A binder for this site has to solve a mixed chemical problem. The target, a DUF5655 domain-containing protein from Chloroflexota, presents strands and loops on which aromatic and aliphatic side chains lie next to arginines and small polar groups. Covering the greasy parts displaces water profitably, but any polar group buried along the way needs a new partner. Nothing here was measured, and both the structures and the outcomes are computed predictions.

The target sequence is: MADDLNRAIERFFDDRPEARAIFDLVRKEIATLGAADLQVTKSQIAFRHGRGFAWAWTPDRYLHGETPPLVLSISLNRADTSPRWKEVVEVPGNHWMHHLELWNASEVDDDVLRWLREAWDRAG

The starting design, a 78-residue minibinder, is: MSVYEYVYSLVSKYVDILEDVKEKGKITKKARKKLKKLRKEIKKAAKQLSADELGDIFMDHFPPGPRALMYYILYEED

Each mutant makes one change to the binder and is compared with the parent, the best design up to that point.

We begin with E19->K in the binder's first helix, where the glutamate only grazes target K42 and S43. Once this change is adopted, the binder is predicted to bind far more loosely. No reliable bound arrangement emerges, so there are no new contacts to read. A plausible cause is the charge reversal, which puts a lysine near the target's own K42. The starting design remains the parent.

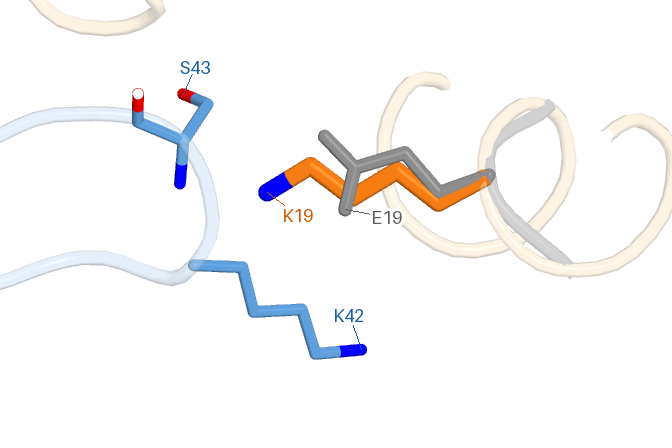
E19->K laid onto the parent's pose near target K42 and S43, with the old side chain gray, the new one orange and target residues blue. In every panel, a dashed line is a polar contact in that particular model; the discussion ignores those that don't recur across predictions.

G55->Y alters a glycine in the third helix that lies lightly against target V91, P92 and H95. I'd call it a heavy loser for predicted binding. Again the complex cannot be placed with confidence. Glycine lets a helix approach its partner closely, and a tyrosine ring probably has no room here.

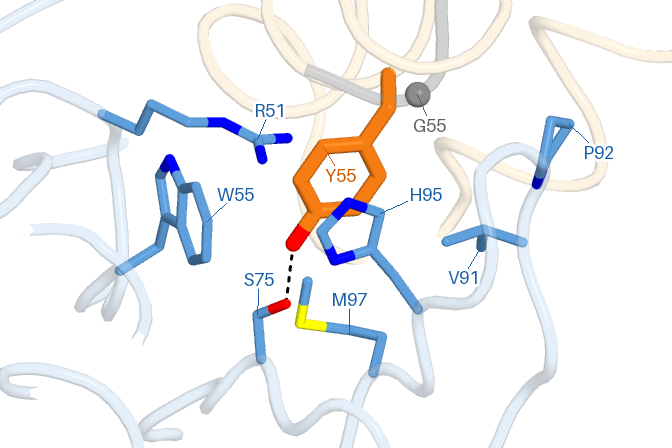
G55->Y among target W55, V91, P92, H95 and M97.

Further along that helix, H61->N replaces a histidine that just brushes target Q44. If this change is made, the binder is expected to bind much better. N61 hydrogen-bonds to Q44 through its backbone, while binder M59 and D60 give up their backbone bonds to that residue, and M59 also loses one to target W55. Elsewhere, binder D52 gains a backbone bond to target H95, and binder P63 and P66 settle against target W55 and V91. The smaller side chain may let this whole stretch seat differently. This mutant becomes the parent.

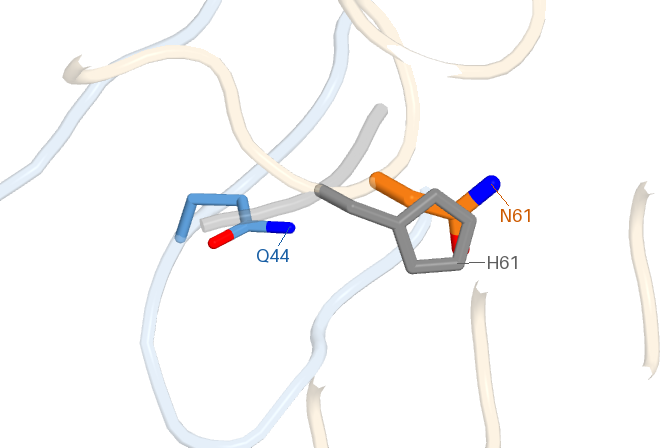
H61->N beside target Q44.

P64->Y lies in the loop after the third helix. The proline rests on target W57 and Y62, and its backbone hydrogen-bonds to target H99. Set against the parent, the mutant is found inferior in predicted binding. The tyrosine keeps W57 and H99 and adds packing and hydrogen bonds with target S43, but it leaves Y62. The ring may be too bulky to sit where proline does.

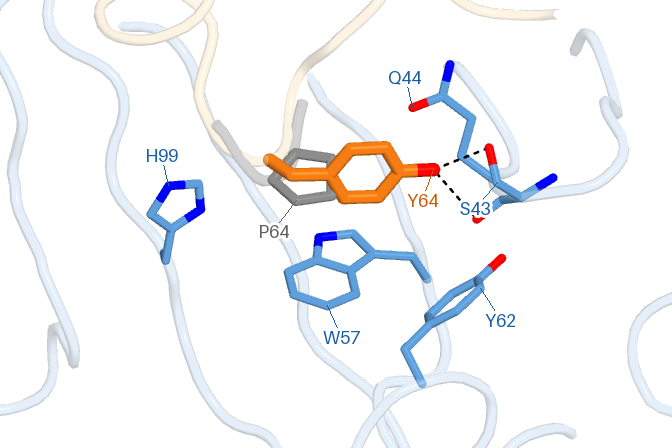
P64->Y with target S43, W57, Y62 and H99.

P64->T puts a small polar side chain in place of the same proline, with its contacts to target W57, Y62 and H99. The bottom line is poorer predicted binding. Threonine retains only the W57 contact and probably covers this aromatic patch less well. Proline stays.

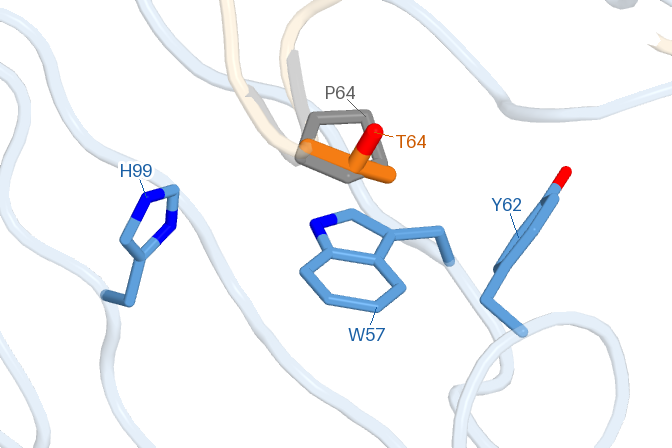
P64->T with target W57, Y62 and H99.

Next door, P63->H replaces a proline lying against target Q44 and W55. Predicted affinity goes sharply down. The histidine hydrogen-bonds to target S43 and Q44 and reaches W57 and Y62, but abandons W55. Although binder E19 and D60 pick up contacts, P64 loses target W57 and H99, and P66 loses target V91. The likely lesson is that new bonds at one residue cannot pay for unseating its neighbours.

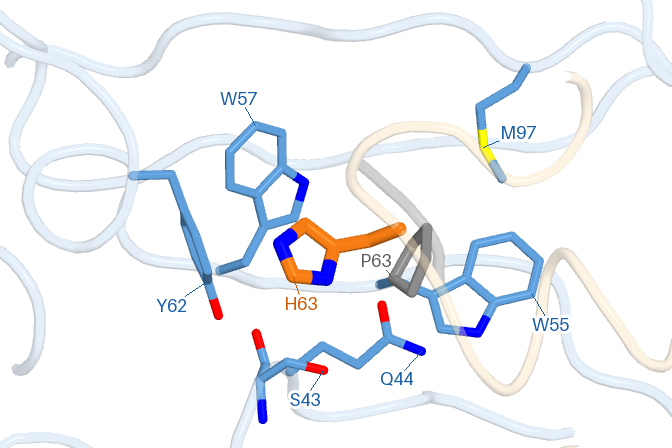
P63->H with target S43, Q44, W55, W57 and Y62.

D56->Q, in the third helix, removes an aspartate that packs against target R51 and forms a salt bridge with it. With this change in place, the binder is modelled to bind more tightly. Glutamine still lies against R51 and now hydrogen-bonds to the backbone of target G52, while binder D60 loses its bond to target W55. The longer amide's reach may be worth more than the charge, especially as binder D52 already pairs with R51. The change is carried forward.

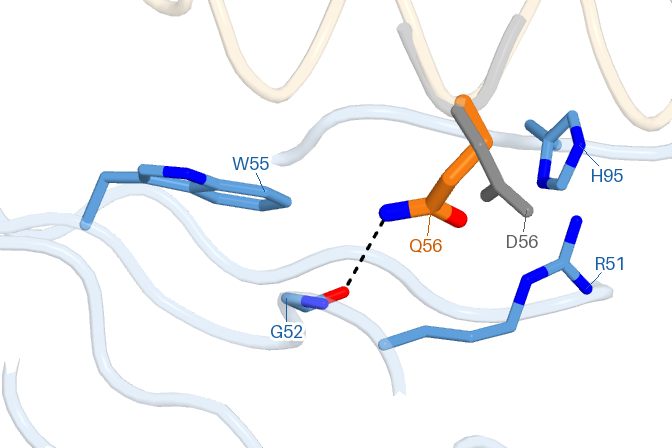
D56->Q with target R51, G52, W55 and H95.

One turn away, D60->Q makes the same swap at an aspartate that forms a salt bridge with target R48. I'd rate this one a big loss for predicted binding. The mutant has no dependable docked structure. Presumably R48 needs its negative partner, and a neutral amide cannot stand in.

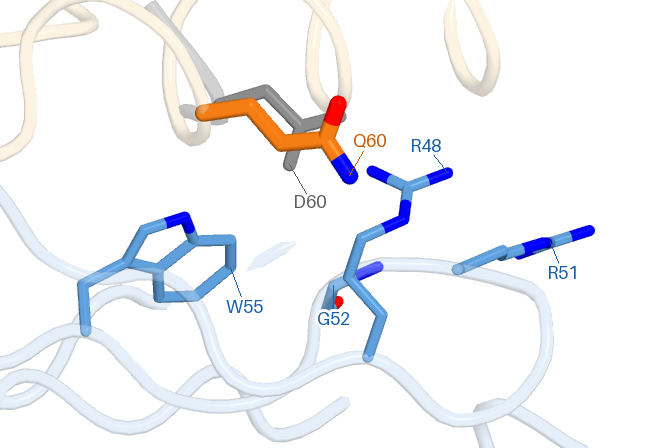
D60->Q with target R48, R51, G52 and W55.

P64->M returns to the loop proline that touches target W57 and Y62 and bonds to H99. If methionine goes in, the binder should bind about equally well, according to the prediction. It packs on both aromatics, though the H99 bond disappears. A flexible nonpolar chain can apparently adapt to this patch. With nothing gained, the parent stands.

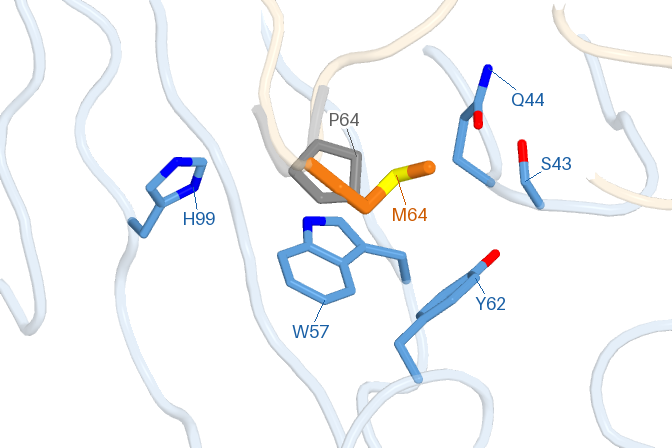
P64->M with target W57, Y62 and H99.

P64->F offers a nonpolar ring in exchange for those same proline contacts with target W57, Y62 and H99. Compared with the parent, its computed binding is weaker. Phenylalanine touches target S43, W57 and Y62 but lacks the H99 bond. Methionine lost that bond without penalty and tyrosine kept it to no avail, so side-chain shape seems the better explanation.

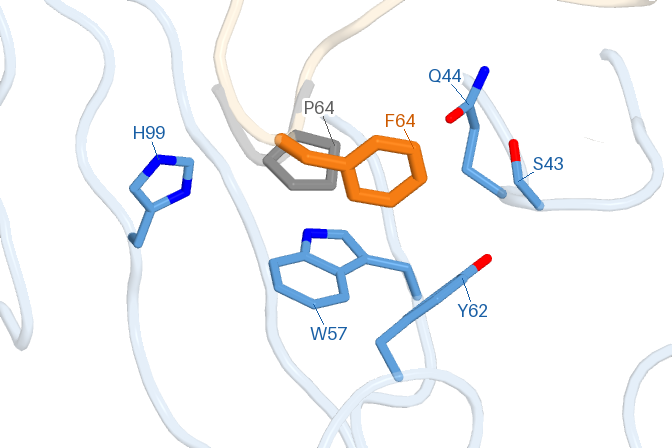
P64->F with target S43, W57, Y62 and H99.

In the fourth helix, R67->K shortens a basic residue that leans on target V89. In short, predicted binding is essentially unaffected. Lysine makes the same contact, probably because either side chain can offer valine a run of methylene groups. Arginine is kept.

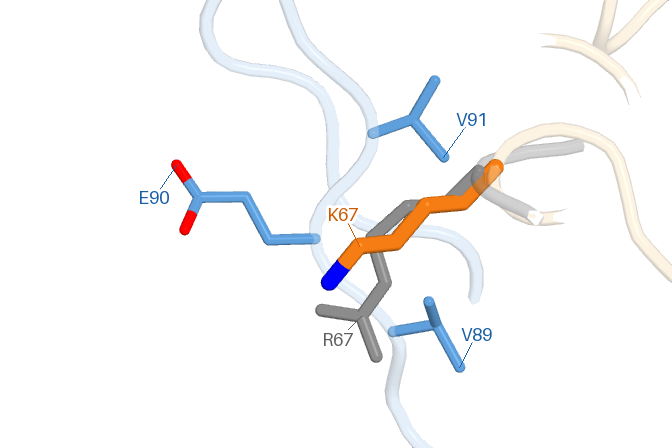
R67->K near target V89, E90 and V91.

D60->V puts a branched hydrocarbon in place of the aspartate paired with target R48. The predicted affinity falls steeply. As with glutamine, no convincing complex forms. Two very different neutral residues now give the same result, which points to the missing carboxylate.

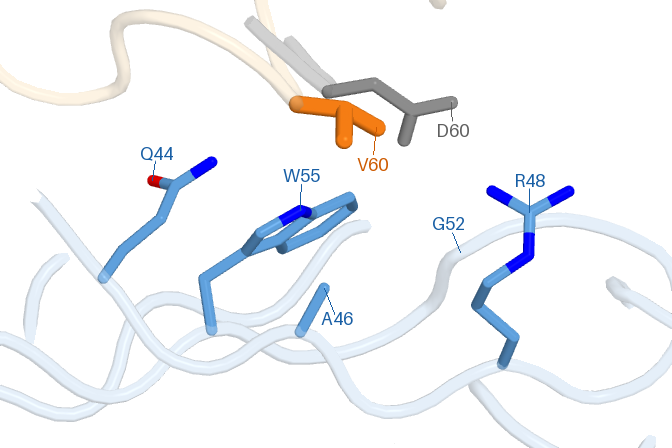
D60->V with target Q44, R48 and W55.

Q56->F replaces the glutamine that lies against target R51 and bonds to the backbone of G52. Once phenylalanine is installed, the binder is expected to hold the target more loosely. The ring packs on target R51 and H95, and binder D60 regains its bond to target W55, but the G52 bond is gone. Of the three residues seen here, only glutamine makes that bond, which may be why it is favored and stays.

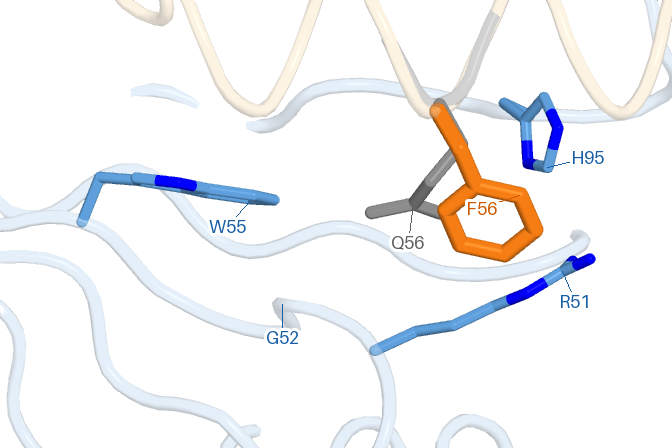
Q56->F with target R51, G52, W55 and H95.

E19->L revisits the first helix, where the parent's glutamate now hydrogen-bonds to target S43. I'd call it a winner for predicted binding. Leucine itself only skims target S43 and Y62, and binder E23 loses a salt bridge to target K42. However, binder K22 gains a bond to the backbone of target Y62, and binder D60 gains bonds to target Q44 and W55. The benefit looks indirect: a neutral residue may let the binder settle better, without the repulsion suspected for lysine. This is the new parent.

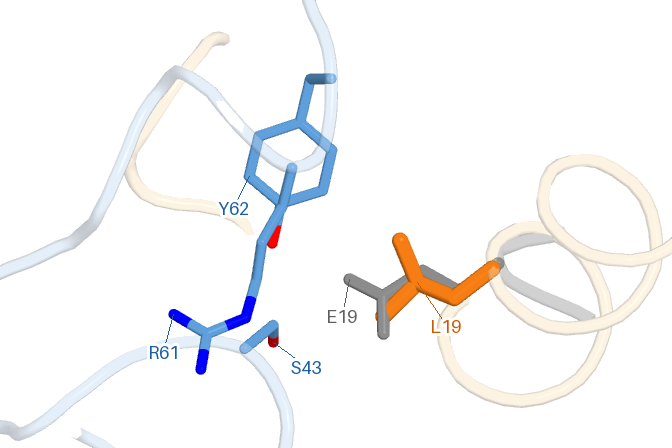
E19->L near target S43, R61 and Y62.

D52->Q alters a third-helix aspartate that forms a salt bridge with target R51 and bonds to target H95 through both side chain and backbone. If it is made, the binder is predicted to bind worse. Only the backbone bond survives, while binder A51 slips off target P92 and binder D60 loses its bond to target W55. With position 56 already neutral, this change probably takes away R51's remaining charge partner, and it is dropped.

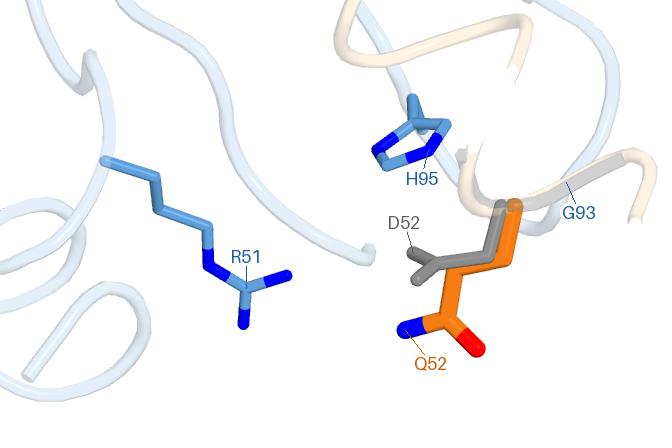
D52->Q with target R51, G93 and H95.

A51->L enlarges the neighbouring alanine, which rests on target P92. Set beside the parent, the mutant is practically indistinguishable in modelled binding. Leucine touches P92 and nothing new, so its extra bulk likely faces solvent. Alanine remains.

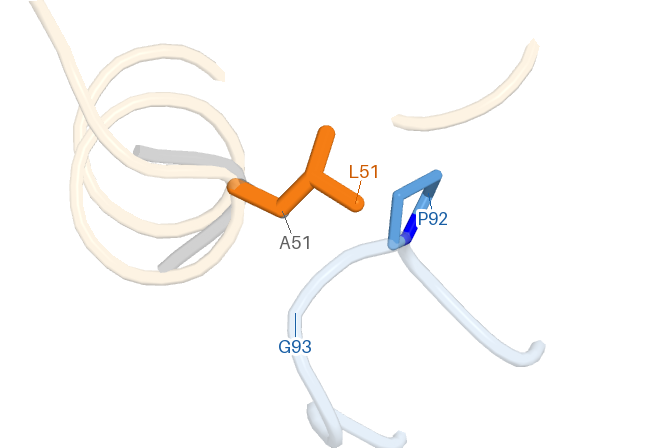
A51->L near target P92 and G93.

P66->A trims a fourth-helix proline that packs against target V91. The upshot is little or no shift in predicted binding. Alanine scarcely reaches V91, binder A51 loses target P92, and binder P64 loses its bond to target H99. The contacts do not explain why these losses cost so little. The parent is retained.

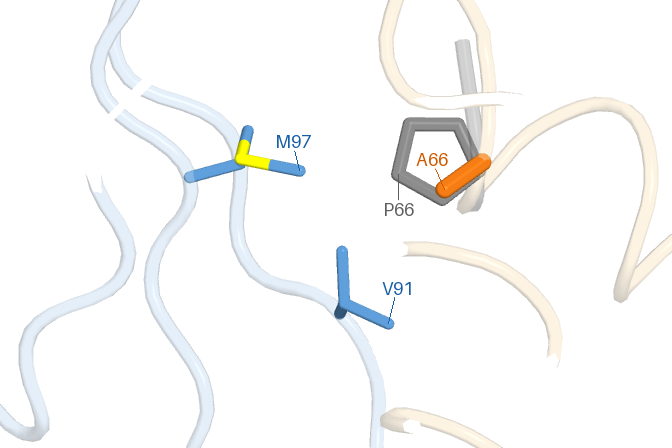
P66->A near target V91 and M97.

The best design overall carries H61->N, D56->Q and E19->L. It has a confidently modelled interface and is predicted to bind far better than the start.

Its sequence is: MSVYEYVYSLVSKYVDILLDVKEKGKITKKARKKLKKLRKEIKKAAKQLSADELGQIFMDNFPPGPRALMYYILYEED

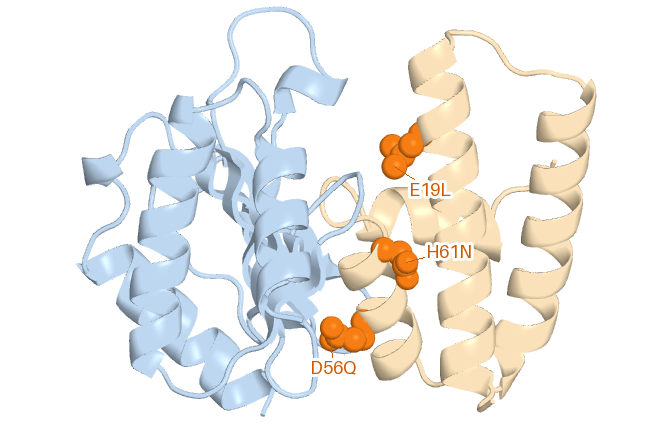
The whole final complex, with the target pale blue, the binder pale orange and the side chains that differ from the start as orange spheres.

For this target, the predictions favor two binder carboxylates, D60 for target R48 and D52 for target R51 and H95, with a neutral glutamine at 56 reaching the backbone of target G52. They favor proline at 63 against target Q44, W55 and W57, and proline or methionine at 64 on the adjoining aromatic patch. Asparagine is preferred to histidine at 61, and leucine to either charged residue tried at 19. Binder M59 lies on target W55, S75, V91, H95 and M97, binder M70 on target P92, and binder K22 on target Y62, though none of the three was varied. Positions 51, 66 and 67 tolerate the substitutions tried. The changes to avoid are neutralizing D52 or D60, putting lysine at 19, crowding G55, placing threonine at 64, and introducing aromatic rings at 56, 63 or 64, even when they add contacts.